Researcher: The target is thioredoxin from a candidate division WOR-3 bacterium: MILYLFGNQNCDICKKILEKLRYYKENFNKDIEIIYFDTETPDGMAEACFYDVWDIPQVILMKDGKIIKRWQKTAPTFEELNQLWKS

The starting antibody Fv, numbered sequentially along each chain, is: VH: EVQLLESGGGLVQPGGSLRLSCAASGITFSNGSFSYWVRQAPGKGLEWIGSILSGSKTYTYYADSAKGRFTISRDNSKNTLYLQMNSLRAEDTAVYYCARFVPIGGKRRELWGQGTLVTVSS VL: DIQMTQSPSSLSASVGDRVTITCQASESIDPARLAWYQQKPGKAPKLLIYRADNLESGVPSRFSGSGSGTDFTLTISSLQPEDFATYYCQQYKTSSTLRLTFGGGTKVEIK

Modelled complex:
Amino acid sequence: MILYLFGNQNCDICKKILEKLRYYKENFNKDIEIIYFDTETPDGMAEACFYDVWDIPQVILMKDGKIIKRWQKTAPTFEELNQLWKS
Amino acid sequence: EVQLLESGGGLVQPGGSLRLSCAASGITFSNGSFSYWVRQAPGKGLEWIGSILSGSKTYTYYADSAKGRFTISRDNSKNTLYLQMNSLRAEDTAVYYCARFVPIGGKRRELWGQGTLVTVSS
Amino acid sequence: DIQMTQSPSSLSASVGDRVTITCQASESIDPARLAWYQQKPGKAPKLLIYRADNLESGVPSRFSGSGSGTDFTLTISSLQPEDFATYYCQQYKTSSTLRLTFGGGTKVEIK
């Protein structure tokens, strides 16, 4: 499973969410992958369009190319991530 | 109602130029957008020509068949996409479609215009 | 560039048939970047399936998509008269060039 984070460098909430997700990876599940999309780059902006991301920050949990869950302007809890990982 | 309307097609001689327009109506974009041009020669499949990605910066990308001859531009104040075609050749004869991703209610919507015919012939 | 190979190039089928169309990419692609389009003569292409298996709004549930890696499939579970058309797969590549590639198309005709 992969976590996508959509954000940019001028977004303080985006930075806090990234830190929280990295902390989760390091302390609870090192096998989870985190991919950051900077919406001020061409690739990140294109990905935002394809995933219907219109406001940042947004976190998307992906499994096998499918969207499992979205969080707008907030991060998933560690309990949520653990539960979705075991599914 | 959100619609795309292409215009500017017609008959042109080889070596000539045309400018196609694709106007959107019924929507105001609140964020960046991804738009592209696709052509279809008579009896043939779909061919991507180029893309424009607009936000705080604008990026354009072209198929090899279009590089150096075609230019995609956009007027955000008019919600209009343009395709400038120069040095036209007989093989550029096709129906030209514009397509745009449009964010409505947090869902992806992809809109296509009706197409405009470009004929390049002596 | 990624090449998209559709098969078959054409097929004949009857109303009620199950139709399967395949699309093979020249390299592994993210399913999130794969789409299917329907086109009827004289009309613009219409998006059917996005992100490999998500139906666009208003598309009947008889249409479905699946696949991963290089191999993707569009299925029509019970062909209807309005489904006789040409179908295209399309992929979107974001790395460095933002290029789109269409498959060659599959024409579905009345048997």

Modeller: All structures and binding effects here are computed rather than measured, and may be mistaken.

Researcher: Heavy-chain Tyr59 in CDR-H2 rests on target Pro42, and Pro103 in CDR-H3 on target Trp54. Does binding rise after Y59F/P103G?

Modeller: No, it is predicted to stay flat. Phe59 covers target Thr41 and Pro42, while Gly103 only grazes target Asp52 and Trp54. A gain and a loss may cancel, and neither swap is kept.

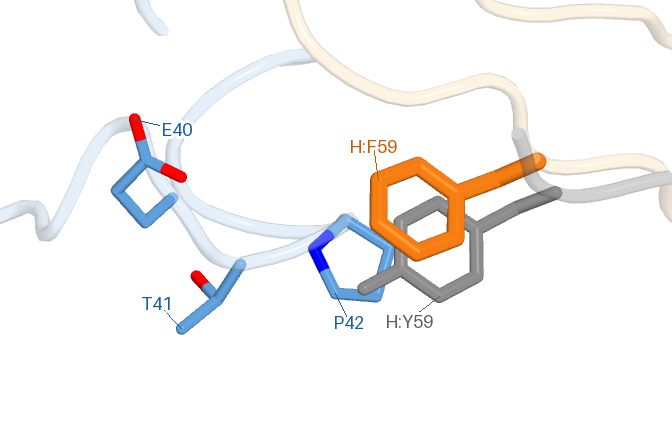
Heavy-chain Y59F, with the old side chain gray, the new one orange, and target Glu40, Thr41 and Pro42 blue. Here and below, any dashes link polar atoms that lie close in one sampled model; the discussion ignores those that don't recur across predictions.

Researcher: Heavy-chain Phe34 in CDR-H1 lies against target Cys49 and Phe50. Predict how F34Y affects complex formation.

Modeller: It is predicted to be essentially unaffected. Tyr34 touches only target Cys49, and light-chain Thr94 stops packing against target Glu47. The hydroxyl seems to offer nothing.

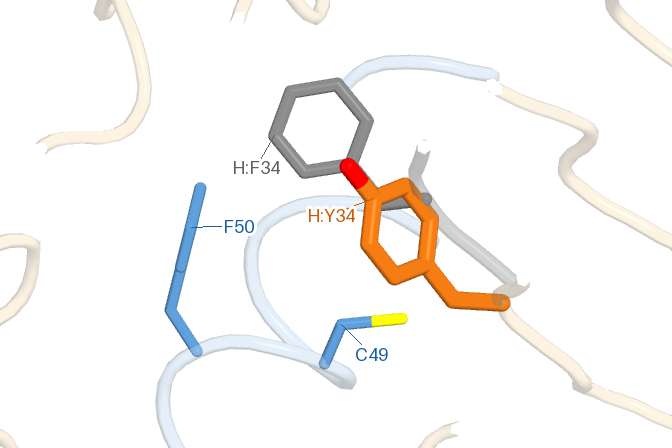
Heavy-chain F34Y beside target Cys49 and Phe50.

Researcher: Heavy-chain Gly32 in CDR-H1 skims target Cys49 and Trp54. I'm curious whether G32S holds the target more firmly.

Modeller: No, about as firmly in the model. Ser32 just brushes target Trp54, perhaps too short to reach a polar partner.

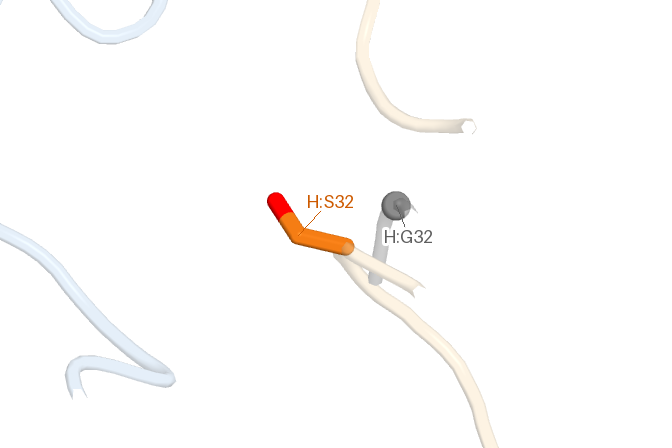
Heavy-chain G32S, with no target residue near enough to draw.

Researcher: Is heavy-chain G32K/F101R likely to harm binding? It replaces that same glycine and CDR-H3 Phe101, which leans on target Phe50.

Modeller: No, it is predicted to help, and this becomes the parent sequence. Lys32 forms a salt bridge with target Asp55 and a hydrogen bond to the target's Trp54 backbone, while Arg101 still meets target Phe50. Heavy-chain Tyr59 and Tyr61 gain contacts along target Glu40 to Pro42. Long, positive side chains probably suit this acidic surface, though the swaps share the credit.

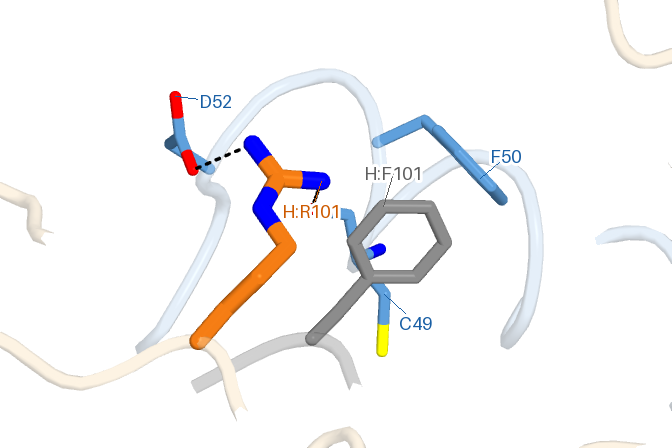
Heavy-chain F101R near target Cys49, Phe50 and Asp52.

Researcher: Heavy-chain Phe34 still touches target Cys49 and Phe50. Determine whether binding rises after F34I.

Modeller: No, predicted binding stays level, so Phe34 remains. Isoleucine keeps both contacts, suggesting that hydrophobic bulk suffices without a ring.

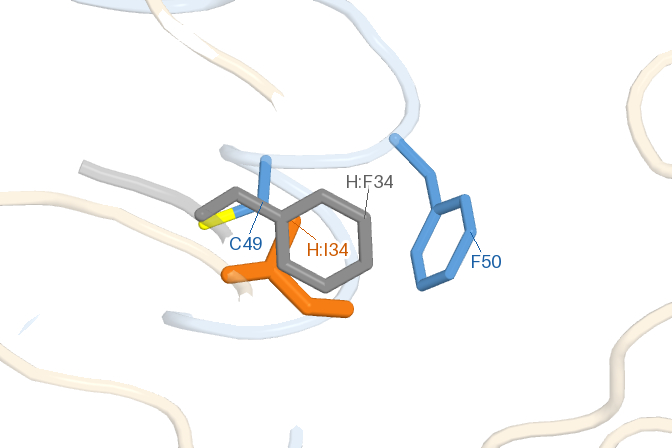
Heavy-chain F34I beside target Cys49 and Phe50.

Researcher: Heavy-chain Arg109 in CDR-H3 has no lasting contact with the target. What does R109F do to complex formation?

Modeller: Complex formation is predicted to be favoured, and the swap joins the parent sequence. Phe109 makes no stable target contact either, so contacts don't explain the gain. An effect on the loop's shape is possible.

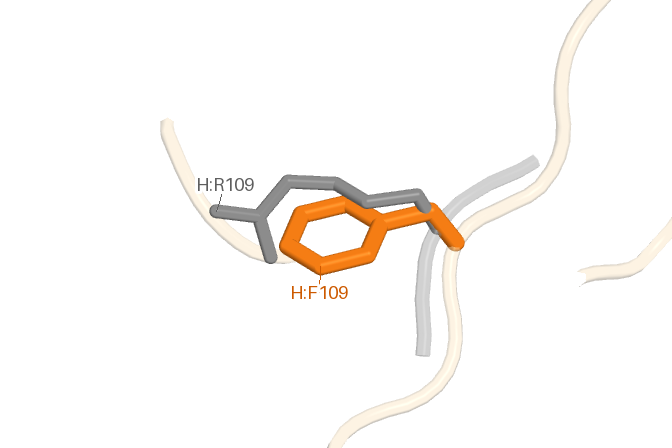
Heavy-chain R109F, with no target residue close enough to show.

Researcher: Light-chain Tyr92 in CDR-L3 hydrogen-bonds to target Glu47 and presses on target Phe50. Does Y92R leave the target bound more firmly?

Modeller: No, less firmly, by prediction. Arg92 keeps the Phe50 contact but forms no bond to target Glu47, despite its opposite charge. Light-chain Thr94 and Leu100 lose contacts too, as does heavy-chain Tyr59. Fit seems to matter more than charge here.

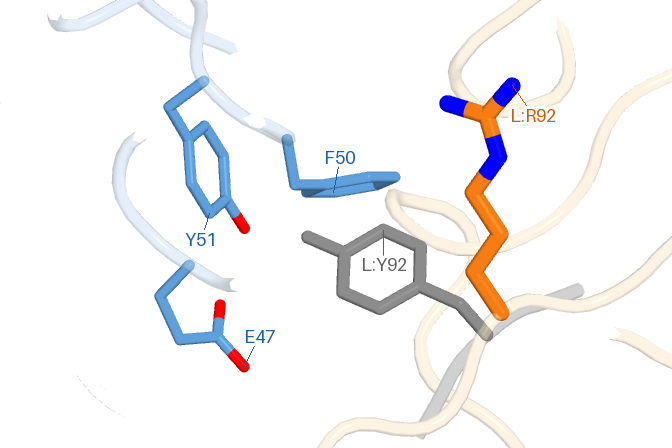
Light-chain Y92R among target Glu47, Phe50 and Tyr51.

Researcher: Is heavy-chain R101N with light-chain Y92W likely to be harmful? Tyr92 has those same partners, and Arg101 bonds to the target's Cys49 backbone and touches its Phe50.

Modeller: Yes, the predicted harm is large. Asn101 loses steady hold of the target, and Trp92 meets target Ala46 and Phe50 without the hydrogen bond. Asparagine may be too short, tryptophan too bulky, or both.

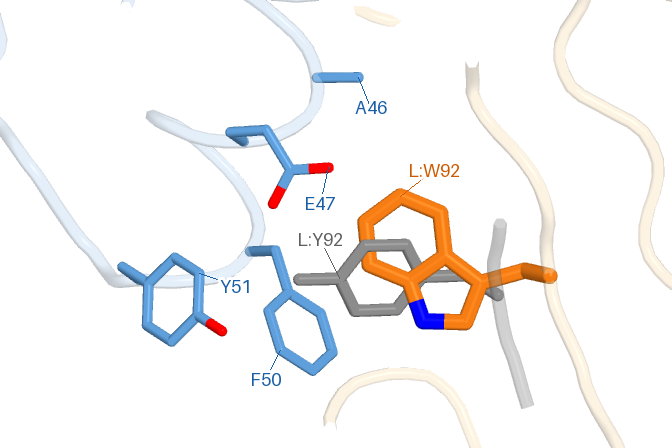
Light-chain Y92W with target Ala46, Glu47, Phe50 and Tyr51.

Researcher: Light-chain Asp30 in CDR-L1 hardly reaches target Tyr4, Tyr51 and Gly65. Does binding rise after D30N?

Modeller: No, it stays flat in the prediction. Asn30 makes the same faint contacts, so this peripheral charge probably matters little. The parent sequence stands.

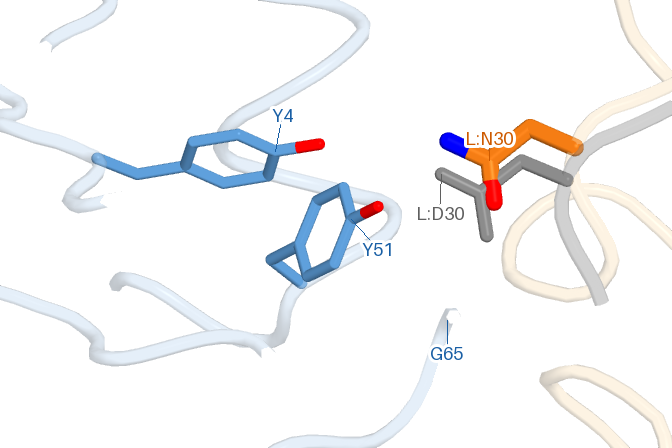
Light-chain D30N near target Tyr4, Tyr51 and Gly65.

Researcher: Heavy-chain Tyr59 bonds to the target backbone at Glu40 and Thr41 and covers its Thr41, Pro42 and Met45. Light-chain Leu98 in CDR-L3 touches target Ala46 and Phe50. Predict the outcome of Y59R/L98F.

Modeller: Complex formation is predicted to be strongly disfavoured. The model finds no reliable bound arrangement, so new contacts can't be described. Losing the ring over target Pro42 may contribute, but this round cannot separate the swaps.

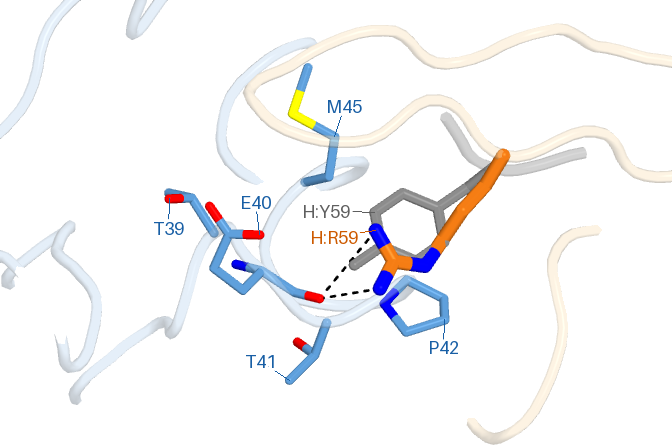
Heavy-chain Y59R with target Thr39 to Pro42 and Met45.

Researcher: Heavy-chain Leu53 in CDR-H2 nestles against target Met45, Ala46 and Cys49. Light-chain Arg51 in CDR-L2 bonds to the target's Phe50 backbone, pairs with its Asp52, touches its Ile67 and sits near its like-charged Arg70. Does L53V/R51K give a firmer hold?

Modeller: No, a far weaker one is predicted. Val53 retains only target Met45, and Lys51 loses the backbone bond while keeping its other neighbours. Both side chains are shorter, so lost reach is a plausible cause.

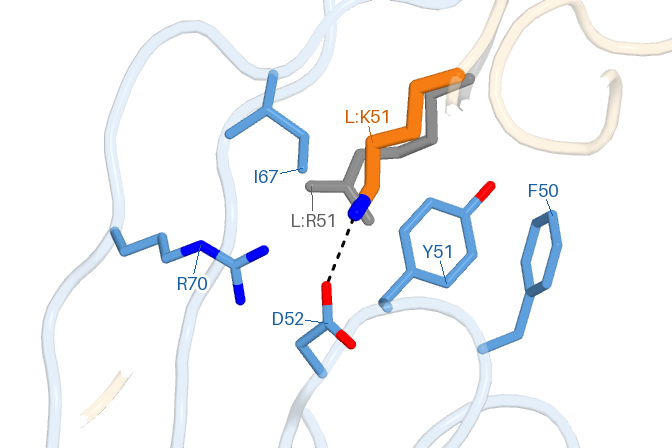
Light-chain R51K among target Phe50, Tyr51, Asp52, Ile67 and Arg70.

Researcher: Heavy-chain Arg101 still engages target Cys49 and Phe50, and light-chain Leu98 target Ala46 and Phe50. Is R101K/L98F likely to hurt?

Modeller: No, it is predicted to be neutral, and isn't kept. Lys101 preserves the bond to the target's Cys49 backbone, pairs with its Asp52 and touches its Trp54. Phe98 keeps only target Ala46. Lysine apparently can stand in for arginine, and tolerance of L98F here casts suspicion on heavy-chain Y59R earlier.

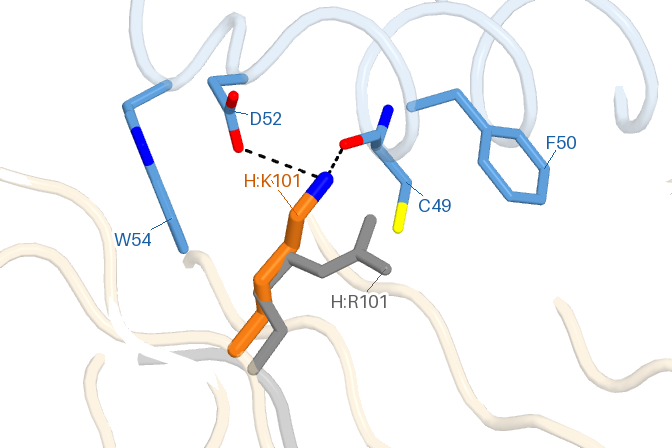
Heavy-chain R101K with target Cys49, Phe50, Asp52 and Trp54.

Researcher: Heavy-chain Tyr59 has its bonds to the target's Glu40 and Thr41 backbone, and the backbone of light-chain Thr97 in CDR-L3 bonds to target Asp43. Determine whether binding rises after Y59F/T97P.

Modeller: Yes, predicted binding rises, and both swaps enter the parent sequence. Those bonds go, but Phe59 lies across target Glu40, Thr41, Pro42 and Met45, while Pro97 grazes target Asp43. Heavy-chain Phe34 shifts from target Phe50 to Ala48 and Trp54, and light-chain Tyr92 releases target Glu47, so that bond seems dispensable. Proline may stiffen its loop, though its contribution isn't isolated.

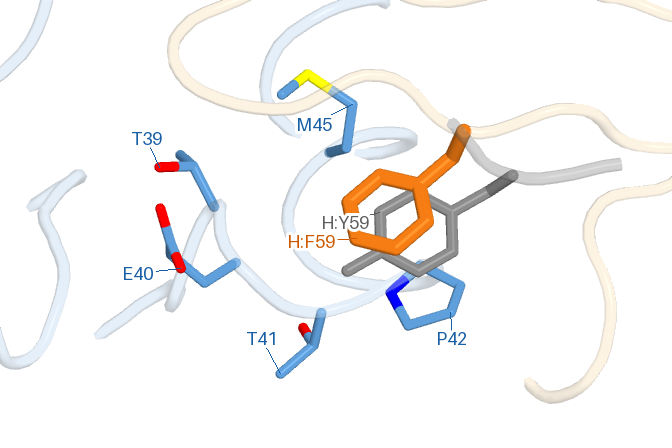
Heavy-chain Y59F against target Thr39 to Pro42 and Met45.

Researcher: Heavy-chain Lys57 in CDR-H2 rests on target Glu40, beside that Phe59 patch. I'd like to know whether K57R/F59Y binds more firmly than the parent sequence.

Modeller: No, less firmly in the model. Arg57 gains a salt bridge to target Glu40 and Tyr59 bonds to that residue's backbone, while heavy-chain Phe34 loses target Ala48. The new polar bonds may not repay the cost of shedding water.

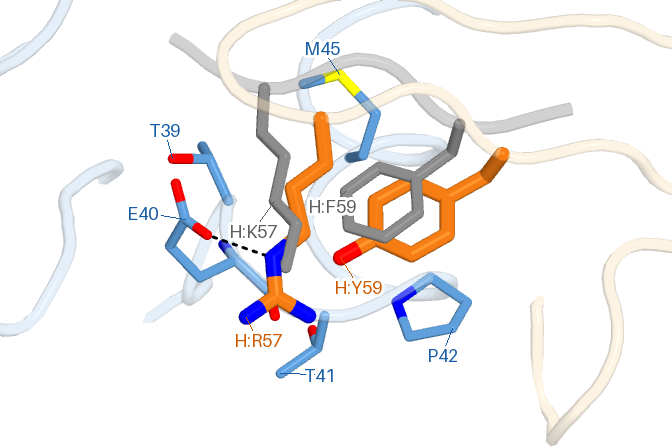
Heavy-chain K57R/F59Y beside target Thr39 to Pro42 and Met45.

Researcher: Light-chain Thr94 in CDR-L3 touches target Ala46 and Glu47, hydrogen-bonding to the latter, and Pro97 skims target Asp43. What do you predict for T94L/P97H?

Modeller: Complex formation is predicted to be disfavoured. Leu94 keeps the packing but has no hydroxyl for the bond, and His97 finds no steady target partner. The missing bond or a looser loop could be responsible.

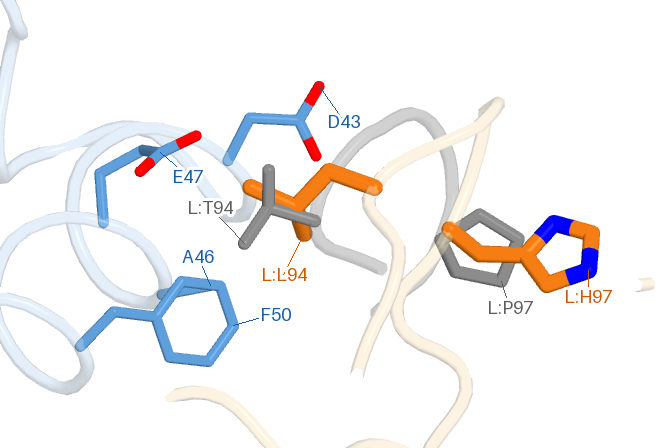
Light-chain T94L/P97H near target Asp43, Ala46, Glu47 and Phe50.

Researcher: Heavy-chain Ser54 in CDR-H2 brushes target Met45. Heavy-chain Arg101 now bonds to the target's Cys49 backbone, pairs with its Asp52 and leans on its Trp54. Is the target held more firmly with S54T/R101F?

Modeller: No, much less firmly, according to the prediction. Thr54 remains marginal, while Phe101 touches only target Phe50, and heavy-chain Lys32 loses its salt bridge to target Asp55. Loss of this charged network is the likelier cause.

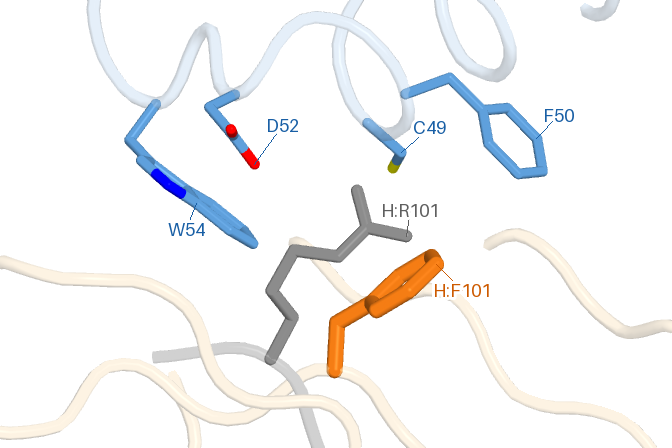
Heavy-chain R101F with target Cys49, Phe50, Asp52 and Trp54.

Researcher: Heavy-chain Leu53 spans target Met45, Ala46 and Cys49. Light-chain Tyr92 sits against target Ala46 and Phe50, now bonding to the Ala46 backbone. Is L53V/Y92W likely to be harmful?

Modeller: Yes, a large loss is expected. Both positions lose target Ala46, hydrogen bond included. The target helix probably needs closely matched side chains, although neither swap is ever tried alone.

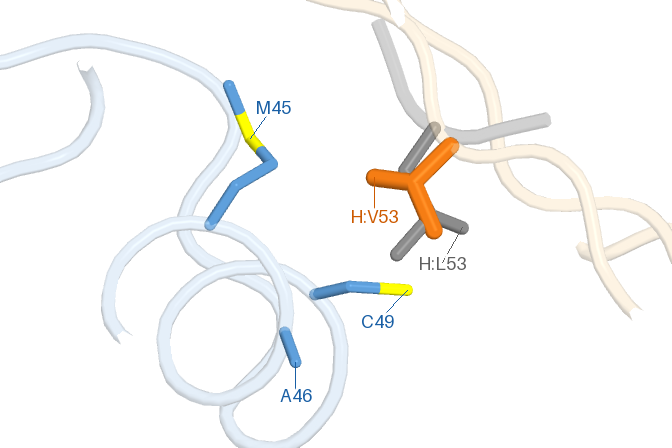
Heavy-chain L53V beside target Met45, Ala46 and Cys49.

Researcher: Which design is best overall?

Modeller: The one carrying heavy-chain G32K/Y59F/F101R/R109F and light-chain T97P. It is predicted to bind far better than the start, with a confidently modelled interface: VH: EVQLLESGGGLVQPGGSLRLSCAASGITFSNKSFSYWVRQAPGKGLEWIGSILSGSKTFTYYADSAKGRFTISRDNSKNTLYLQMNSLRAEDTAVYYCARRVPIGGKRFELWGQGTLVTVSS VL: DIQMTQSPSSLSASVGDRVTITCQASESIDPARLAWYQQKPGKAPKLLIYRADNLESGVPSRFSGSGSGTDFTLTISSLQPEDFATYYCQQYKTSSPLRLTFGGGTKVEIK

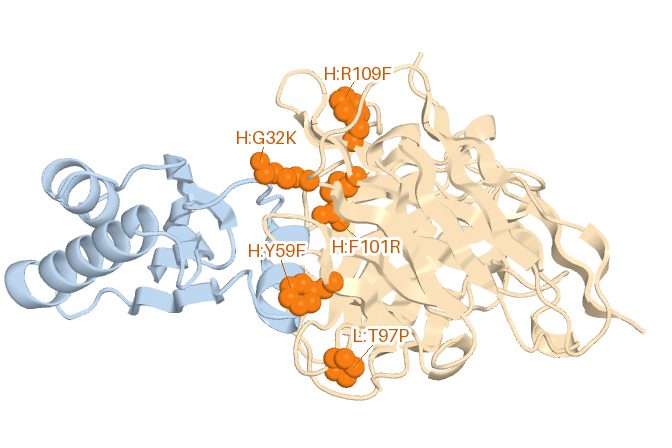
The whole complex, with the target pale blue, the binder pale orange and side chains that differ from the start as orange spheres.

Researcher: What does this target want from a binder?

Modeller: The predictions favour long, positive side chains at heavy-chain 32 and 101, facing target Asp55 and Asp52. Beside them they favour hydrophobic cover: an aromatic ring at heavy-chain 59 over target Pro42, leucine at heavy-chain 53 against the target helix, and a bulky residue at the more tolerant heavy-chain 34.

On the light chain, they favour Arg51, Tyr92 and Thr94, which combine packing with hydrogen bonds around target Ala46, Glu47 and Phe50. Light-chain Arg33 and Asp53 pair with target Glu47 and Lys66, but are never varied. Heavy-chain Phe109, and possibly light-chain Pro97, seem to help indirectly.

The predictions argue against arginine or tryptophan at light-chain 92, arginine at heavy-chain 59, an uncharged heavy-chain 101, a shorter heavy-chain 53 or light-chain 51, and losing the hydroxyl at light-chain 94. Of these, only light-chain Y92R is tried alone, so the other cautions are less certain.